Interface changes in a nanobody designed against a bacterial SirA-like domain-containing protein

The starting design was a 116-residue nanobody that sat with all three CDR loops against a largely helical face of its target, a bacterial SirA-like domain-containing protein. All structures and binding outcomes described here were computed rather than measured.

Target sequence: MHDASTPVQNLAPDEVFDVRGETCPFPAMYSQRKLKKLPAGRVIEILIDHPPAAEETVPGICAEKNWPYHSVKEDGYWRIKVFKTHP

Starting design: QVQLQESGGGLVQAGGSLRLSCAASGNINDDIFLGWYRQAPGKEREFVAGIYDTVINYADSVKGRFTISRDNAKNTVYLQMNSLKPEDTAVYYCAAVNLLTREEYWGQGTQVTVSS

The two are predicted to dock like this:
């Protein structure tokens, strides 16, 4: 069980979900469905190489739901860690 | 296992409007993305607009001019196309994608022709 007071970047992910290589709009769509179905209390790391999904869609969902997240830009893709604190 | 039926295409003058419909039937569940693609002669098929749950995405070339909507009671998706331009001329395809399995289903296409 993850501690909500720990910064999300310091939490170990429970799973990694890779949507790199998918064409528009599916990086965003697969990520949305995955986050919707993810059990509360889990930490997921999403790998995305599609800028709108990584910069707008996933952060937008997390901001709307008030789920902590941390994004790191790698060479050619983003690693986004999301703590789904509640449904 | 998903069937799609498009309608509403036709010939319209530049600046005009058309509304496309796509009736979806078969195994429709909450994993299904519904959207529109188009293919102009000599070009590759491109994404236009799509809807999954409450989230909508548009291609940059149609933002502000096209609106996608869904009537869940009828399992029907609509594409309202306003301010049409000759470059919007294409065959428009309805598509469904199972976001769990990544399996794709396609309609037959409907022709949209925008005259200058």
């Amino acid at each position: 069980m993850h501690d909500a007071s720990t910064p999300v970047q310091n939490l170990a992910p429970d799973e990694v979900f890779d949507v790199r290589g998918e064409t528009c709009p599916f990086p965003a769509m697969y990520s949305q469905r995955k986050l919707k179905k993810l059990p509360a209390g889990r930490v997921i790391e999403i790998l995305i190489d599609h800028p709108p999904a990584a910069e707008e869609t996933v952060p937008g969902i997390c901001a709307e739901k008030n789920w902590p997240y941390h994004s790191v830009k790698e060479d050619g893709y983003w690693r986004i860690k999301v703590f789904k604190t509640h449904p | 296992q998903v069937q799609l039926q498009e309608s509403g295409g036709g010939l319209v003058q530049a600046g005009g409007s058309l509304r496309l419909s796509c009736a979806a039937s078969g195994n429709i569940n909450d994993d299904i993305f519904l959207g529109w693609y188009r293919q102009a002669p000599g070009k590759e098929r491109e994404f236009v607009a799509g809807i999954y749950d409450t989230v909508i995405n548009y291609a940059d070339s149609v933002k502000g001019r096209f609106t996608i909507s869904r009537d869940n009671a009828k399992n029907t998706v609509y594409l309202q196309m306003n301010s049409l331009k000759p470059e919007d001329t294409a065959v428009y395809y309805c598509a469904a994608v199972n976001l769990l399995t990544r399996e794709e289903y396609w309609g037959q296409g409907t022709q949209v022709t925008v005259s200058s």

Residues are numbered sequentially along each chain, not by an antibody scheme. Binder Phe33, Tyr37, Phe47, Val97 and Leu99 covered a hydrophobic patch formed by target Cys24, Pro25, Phe26, Met29 and Tyr30. Alongside it, binder Asp30, Asp31 and Asp53 formed salt bridges with target Lys37, Arg33 and Lys36, respectively. Each binder mutant was made from and compared with the reference, the best design so far.

1. Aspartate 31, paired with target Arg33, was changed to alanine, and tyrosine 52, lying against target Gln32 and Arg33, to valine. Predicted binding was weaker. No reliable pose emerged, possibly because the changes removed both a complementary charge and a broad aromatic surface.

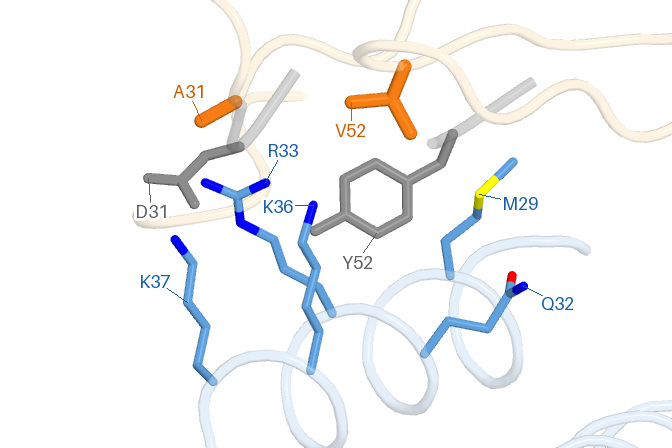
Tyrosine 52 to valine and aspartate 31 to alanine, with old side chains gray, new ones orange, and target residues including Gln32 and Arg33 blue. Here and below, any dashes link polar atoms that lie close in one sampled model; the text counts only contacts that most of the models share.

2. Tyrosine 52 was changed to lysine, aspartate 53 to tyrosine, leucine 100 to phenylalanine and arginine 102 to threonine. Together, the originals had touched target Glu22, Tyr30, Gln32, Arg33 and Lys36. The mutant ranked far lower and could not be placed confidently. Adding a lysine and removing an acid probably suited the basic target helix poorly.

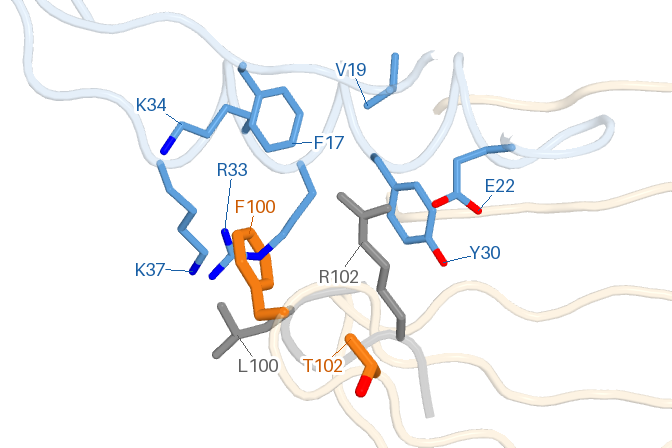
Arginine 102 to threonine and leucine 100 to phenylalanine, overlaid on the reference pose near target Glu22, Tyr30 and Arg33.

3. Valine 97, against target Phe26, was changed to glutamate, and leucine 100, against target Arg33, to aspartate. The pair was computed to be unfavorable. The pose was uncertain, but burying a charge beside the phenylalanine ring was a plausible cost.

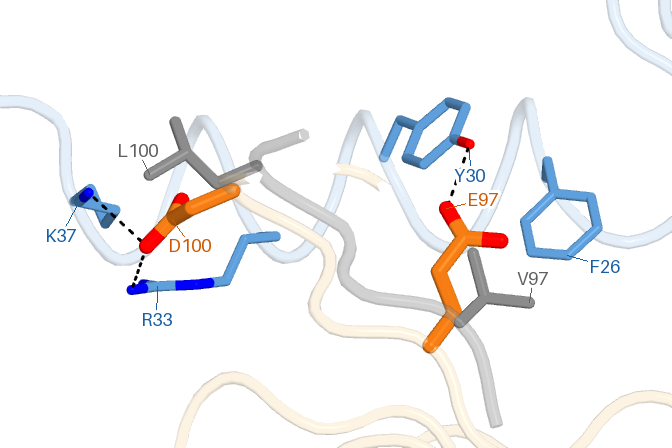
Valine 97 to glutamate and leucine 100 to aspartate, near target Phe26 and Arg33.

4. Phenylalanine 33, which covered target Pro25, Phe26 and Met29, was changed to isoleucine, and aspartate 53, the partner of target Lys36, to glutamine. Predicted binding was much weaker, with no dependable pose. Lost aromatic packing, lost charge pairing or both may have been responsible.

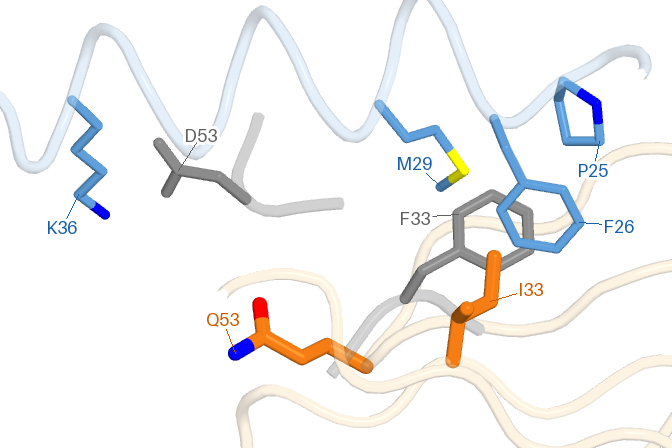
Phenylalanine 33 to isoleucine and aspartate 53 to glutamine, near target Pro25, Phe26, Met29 and Lys36.

5. Aspartate 31 was changed to serine and leucine 100 to isoleucine; both had contacted target Arg33. Predicted binding was about the same, and the reference was kept. Ser31 hydrogen-bonded to that arginine and Ile100 rested against it, suggesting some tolerance there, although contacts with target Cys24 and Gln32 were lost.

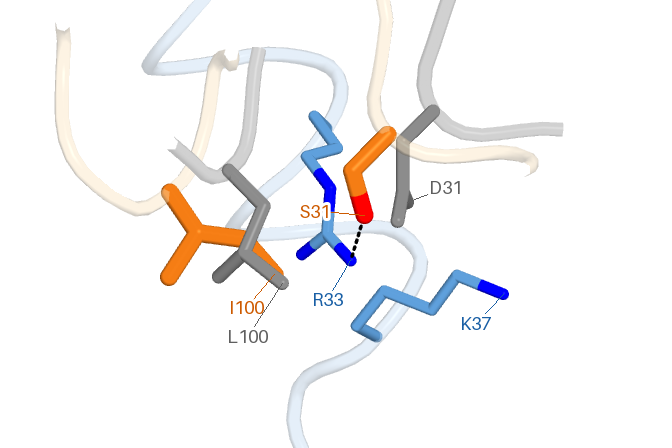
Aspartate 31 to serine and leucine 100 to isoleucine, near target Arg33 and Lys37.

6. This mutant changed aspartate 31 to glutamine, valine 55 to alanine, leucine 100 to isoleucine and arginine 102 to histidine, at positions touching target Glu22, Tyr30, Gln32 and Arg33. It ranked far lower, and its placement was unresolved. Since Ile100 had been tolerated in mutant 5, the other changes were likelier causes.

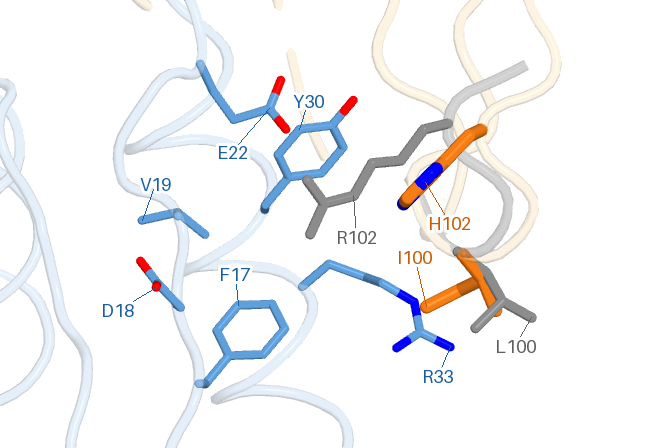
Arginine 102 to histidine and leucine 100 to isoleucine, overlaid on the reference pose near target Glu22, Tyr30 and Arg33.

7. Aspartate 31 was changed to glutamate, aspartate 53 to asparagine, asparagine 57 to arginine and leucine 100 to lysine. Asn57 had only grazed target Pro25 and Met29; the others had contacted target Arg33 or Lys36. The mutant ranked about level and was not adopted. Glu31 and Lys100 still engaged target Arg33, while Arg57 lay against target Met29 and hydrogen-bonded to Gln32, perhaps offsetting lost salt bridges to target Lys36 and Lys37.

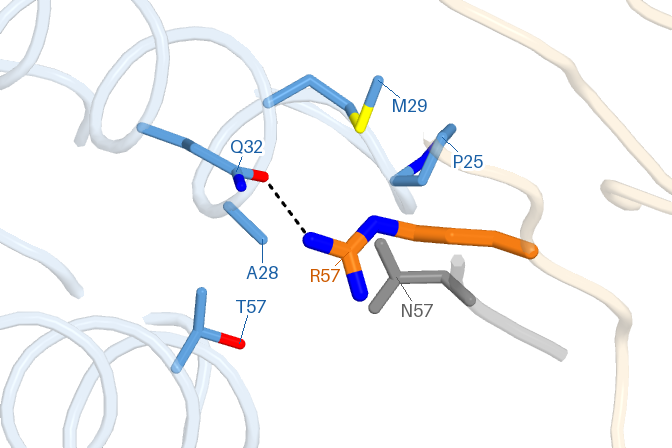
Asparagine 57 to arginine, near target Pro25, Met29 and Gln32.

8. Leucine 99, nestled among target Phe26, Met29, Tyr30 and Arg33, was changed to isoleucine, and arginine 102, which reached target Glu22 and Tyr30, to histidine. The changes were predicted to impair binding. No clear pose resulted; isoleucine's earlier branching may have fitted poorly, though the histidine could also have contributed.

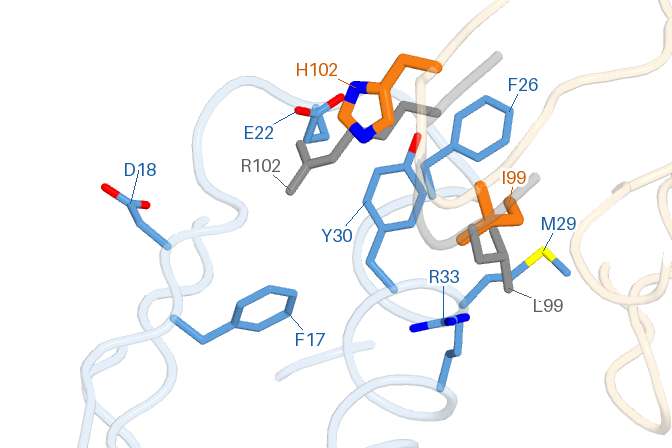
Leucine 99 to isoleucine and arginine 102 to histidine, near target Glu22, Phe26 and Tyr30.

9. Asparagine 57, at the edge of target Pro25 and Met29, and leucine 100, against target Arg33, were both changed to glutamate. Predicted binding was much stronger, and this mutant became the reference. Glu57 lay along target Pro25, Ala28 and Met29 and hydrogen-bonded to target Thr57, while Glu100 stayed against target Arg33. Binder Asp31, Asp53 and Val55 gained contacts with target Lys37, Gln32 and Thr57, respectively. Longer reach at position 57 and more negative charge near the basic helix may both have helped.

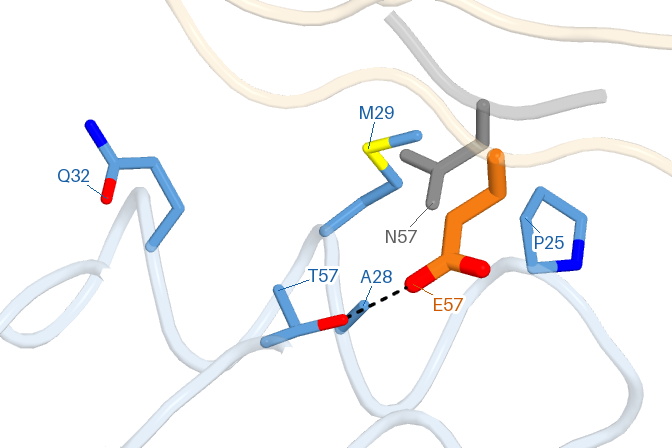
Asparagine 57 to glutamate, near target Pro25, Ala28, Met29 and Thr57.

10. Aspartate 30, now only brushing target Lys36 and Lys37, was changed to glutamate, and leucine 34, which lacked a consistent target contact, to methionine. The pair was computed to be roughly neutral and was not kept. The longer Glu30 formed a salt bridge with target Lys37, but such exposed pairs often contribute little.

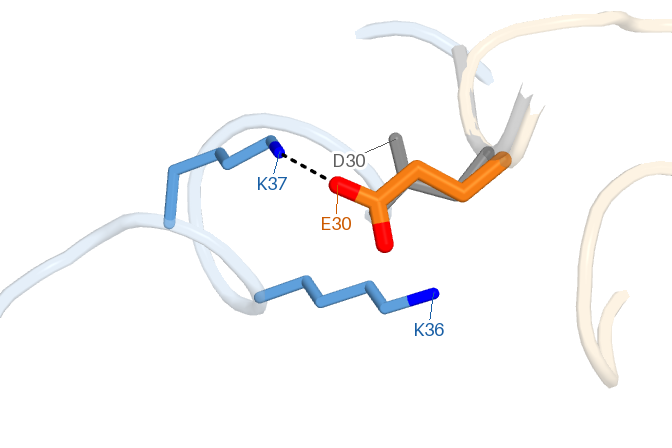
Aspartate 30 to glutamate, near target Lys36 and Lys37.

11. Aspartate 30 to glutamate and leucine 34 to methionine were repeated, along with asparagine 29 to threonine and arginine 102 to glycine. Of the originals, only Arg102 had made firm contacts, with target Glu22 and Tyr30. The mutant ranked higher and became the reference. Glu30 paired with target Lys37, the other new residues made no lasting contact, and binder Glu57 shifted from target Ala28, Met29 and Thr57 to hydrogen-bond with target His50. Comparison with mutant 10 pointed to Thr29, Gly102 or the combination, though the contacts did not clearly explain the gain.

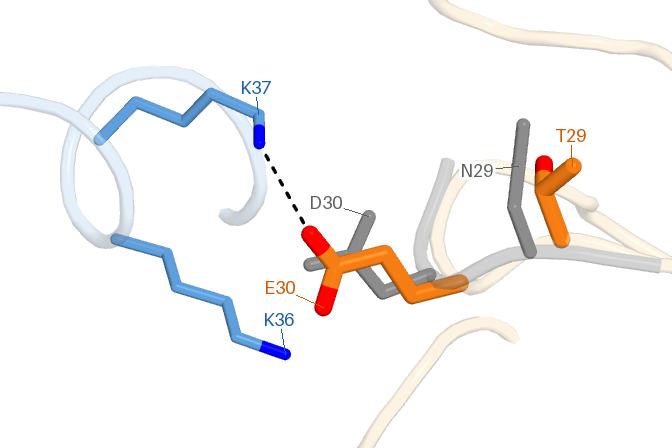
Aspartate 30 to glutamate and asparagine 29 to threonine, with target Lys36 and Lys37.

12. Glycine 50 was changed to alanine, tyrosine 52 to serine, aspartate 53 to glutamate and leucine 99 to asparagine. The originals had lined the target helix from Phe26 to Lys36. The set was computed to be highly unfavorable and gave no trustworthy pose. Small polar replacements for Tyr52 and Leu99 probably stripped away packing around target Met29.

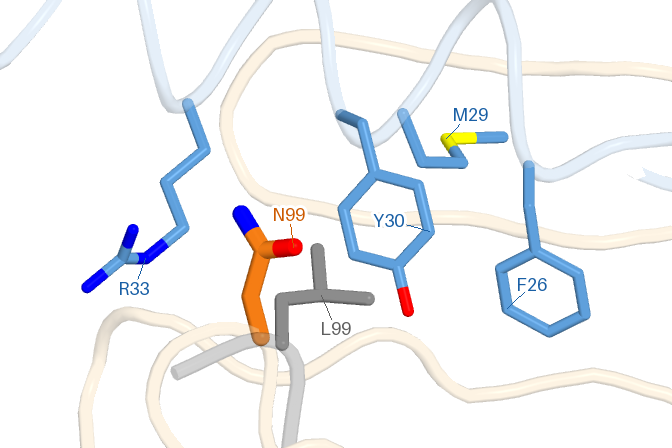
Leucine 99 to asparagine, overlaid on the reference pose near target Phe26, Met29 and Tyr30.

13. Aspartate 31, bridging target Arg33 and Lys37, was changed to tryptophan, and valine 55, against target Met29, Gln32, Thr57 and Ile61, to isoleucine. Predicted binding was far weaker. Both new residues kept the same neighbors, but Trp31 could not form salt bridges, and binder Glu100 lost contact with target Arg33. Lost charge pairing seemed the likelier cause, although crowding by Ile55 was not excluded.

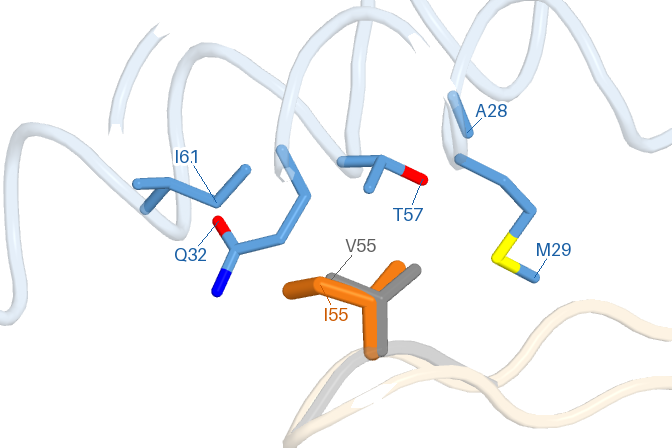
Valine 55 to isoleucine, near target Met29, Gln32, Thr57 and Ile61.

14. Glycine 50, just within reach of target Met29, was changed to arginine, and leucine 99, against target Phe26, Met29 and Tyr30, to valine. The mutant ranked far lower, with no settled pose. The arginine may have lacked room, and the valine may have fallen short of the hydrophobic patch.

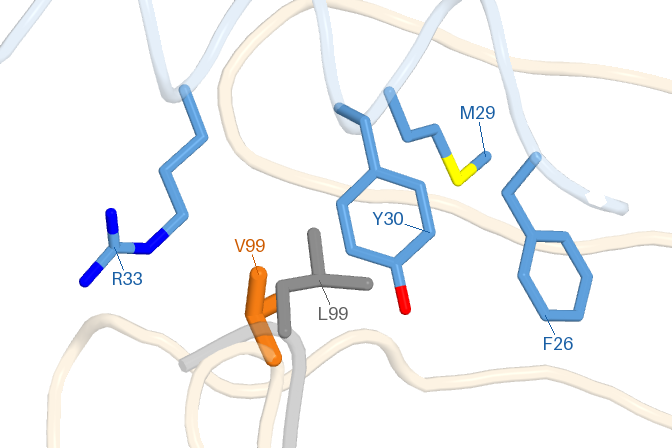
Leucine 99 to valine, near target Phe26, Met29 and Tyr30.

15. Glutamate 30 was changed to glutamine, phenylalanine 33 to methionine, aspartate 53 to serine and isoleucine 56 to leucine. The acids had paired with target Lys37 and Lys36, Phe33 had covered the hydrophobic patch, and Ile56 had skimmed target Met29. The changes were predicted to impair binding. Gln30 and Leu56 made no stable contact, Met33 missed target Phe26, and Ser53 offered target Lys36 only a hydrogen bond. Reduced charge pairing and aromatic packing were plausible causes.

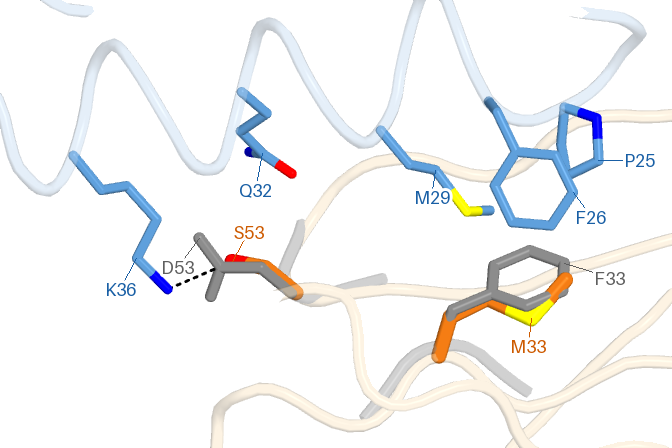
Phenylalanine 33 to methionine and aspartate 53 to serine, near target Phe26, Met29 and Lys36.

16. Glutamate 30 was changed to asparagine, aspartate 31 to isoleucine, valine 55 to glutamine and leucine 99 to glutamate. The acids had engaged target Lys37, Asp31 also reaching Arg33, while Val55 and Leu99 had flanked target Met29. Predicted binding was much weaker, and the pose was undetermined. Removing acids from the basic site while making hydrophobic contacts polar probably mismatched both regions.

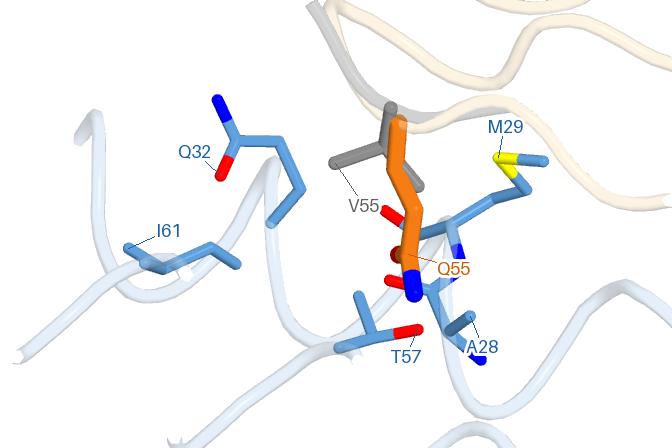
Valine 55 to glutamine, overlaid on the reference pose near target Met29, Gln32, Thr57 and Ile61.

The best design was mutant 11, which carried Thr29, Glu30, Met34, Glu57, Glu100 and Gly102. It ranked far higher than the starting design, and its interface was predicted with confidence.

Final design: QVQLQESGGGLVQAGGSLRLSCAASGNITEDIFMGWYRQAPGKEREFVAGIYDTVIEYADSVKGRFTISRDNAKNTVYLQMNSLKPEDTAVYYCAAVNLETGEEYWGQGTQVTVSS

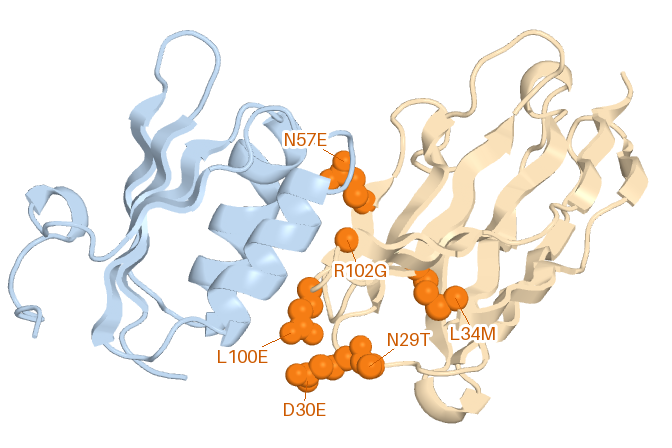
The final complex, with the target pale blue, the binder pale orange and side chains that differ from the start as orange spheres.

Because changes always came in groups, preferences at single positions remained inferences. The predictions favored a hydrophobic center over target Pro25, Phe26, Met29 and Tyr30, supplied by aromatic binder Phe33, Phe47 and Tyr52 and aliphatic Val55, Val97 and Leu99. Around it, they favored acids at binder positions 30, 31 and 53, facing target Arg33, Lys36 and Lys37. The largest gain came with glutamates at binder positions 57 and 100, which finally lay against target Pro25 and His50, and target Arg33, respectively. The salt bridge from binder Arg102 was dispensable.

The predictions disfavored every mutant that altered binder Phe33, Tyr52, Val55 or Leu99, even conservatively. They also argued against charge at binder positions 97 and 99, bulky hydrophobic residues at 31, and anything larger than glycine at 50.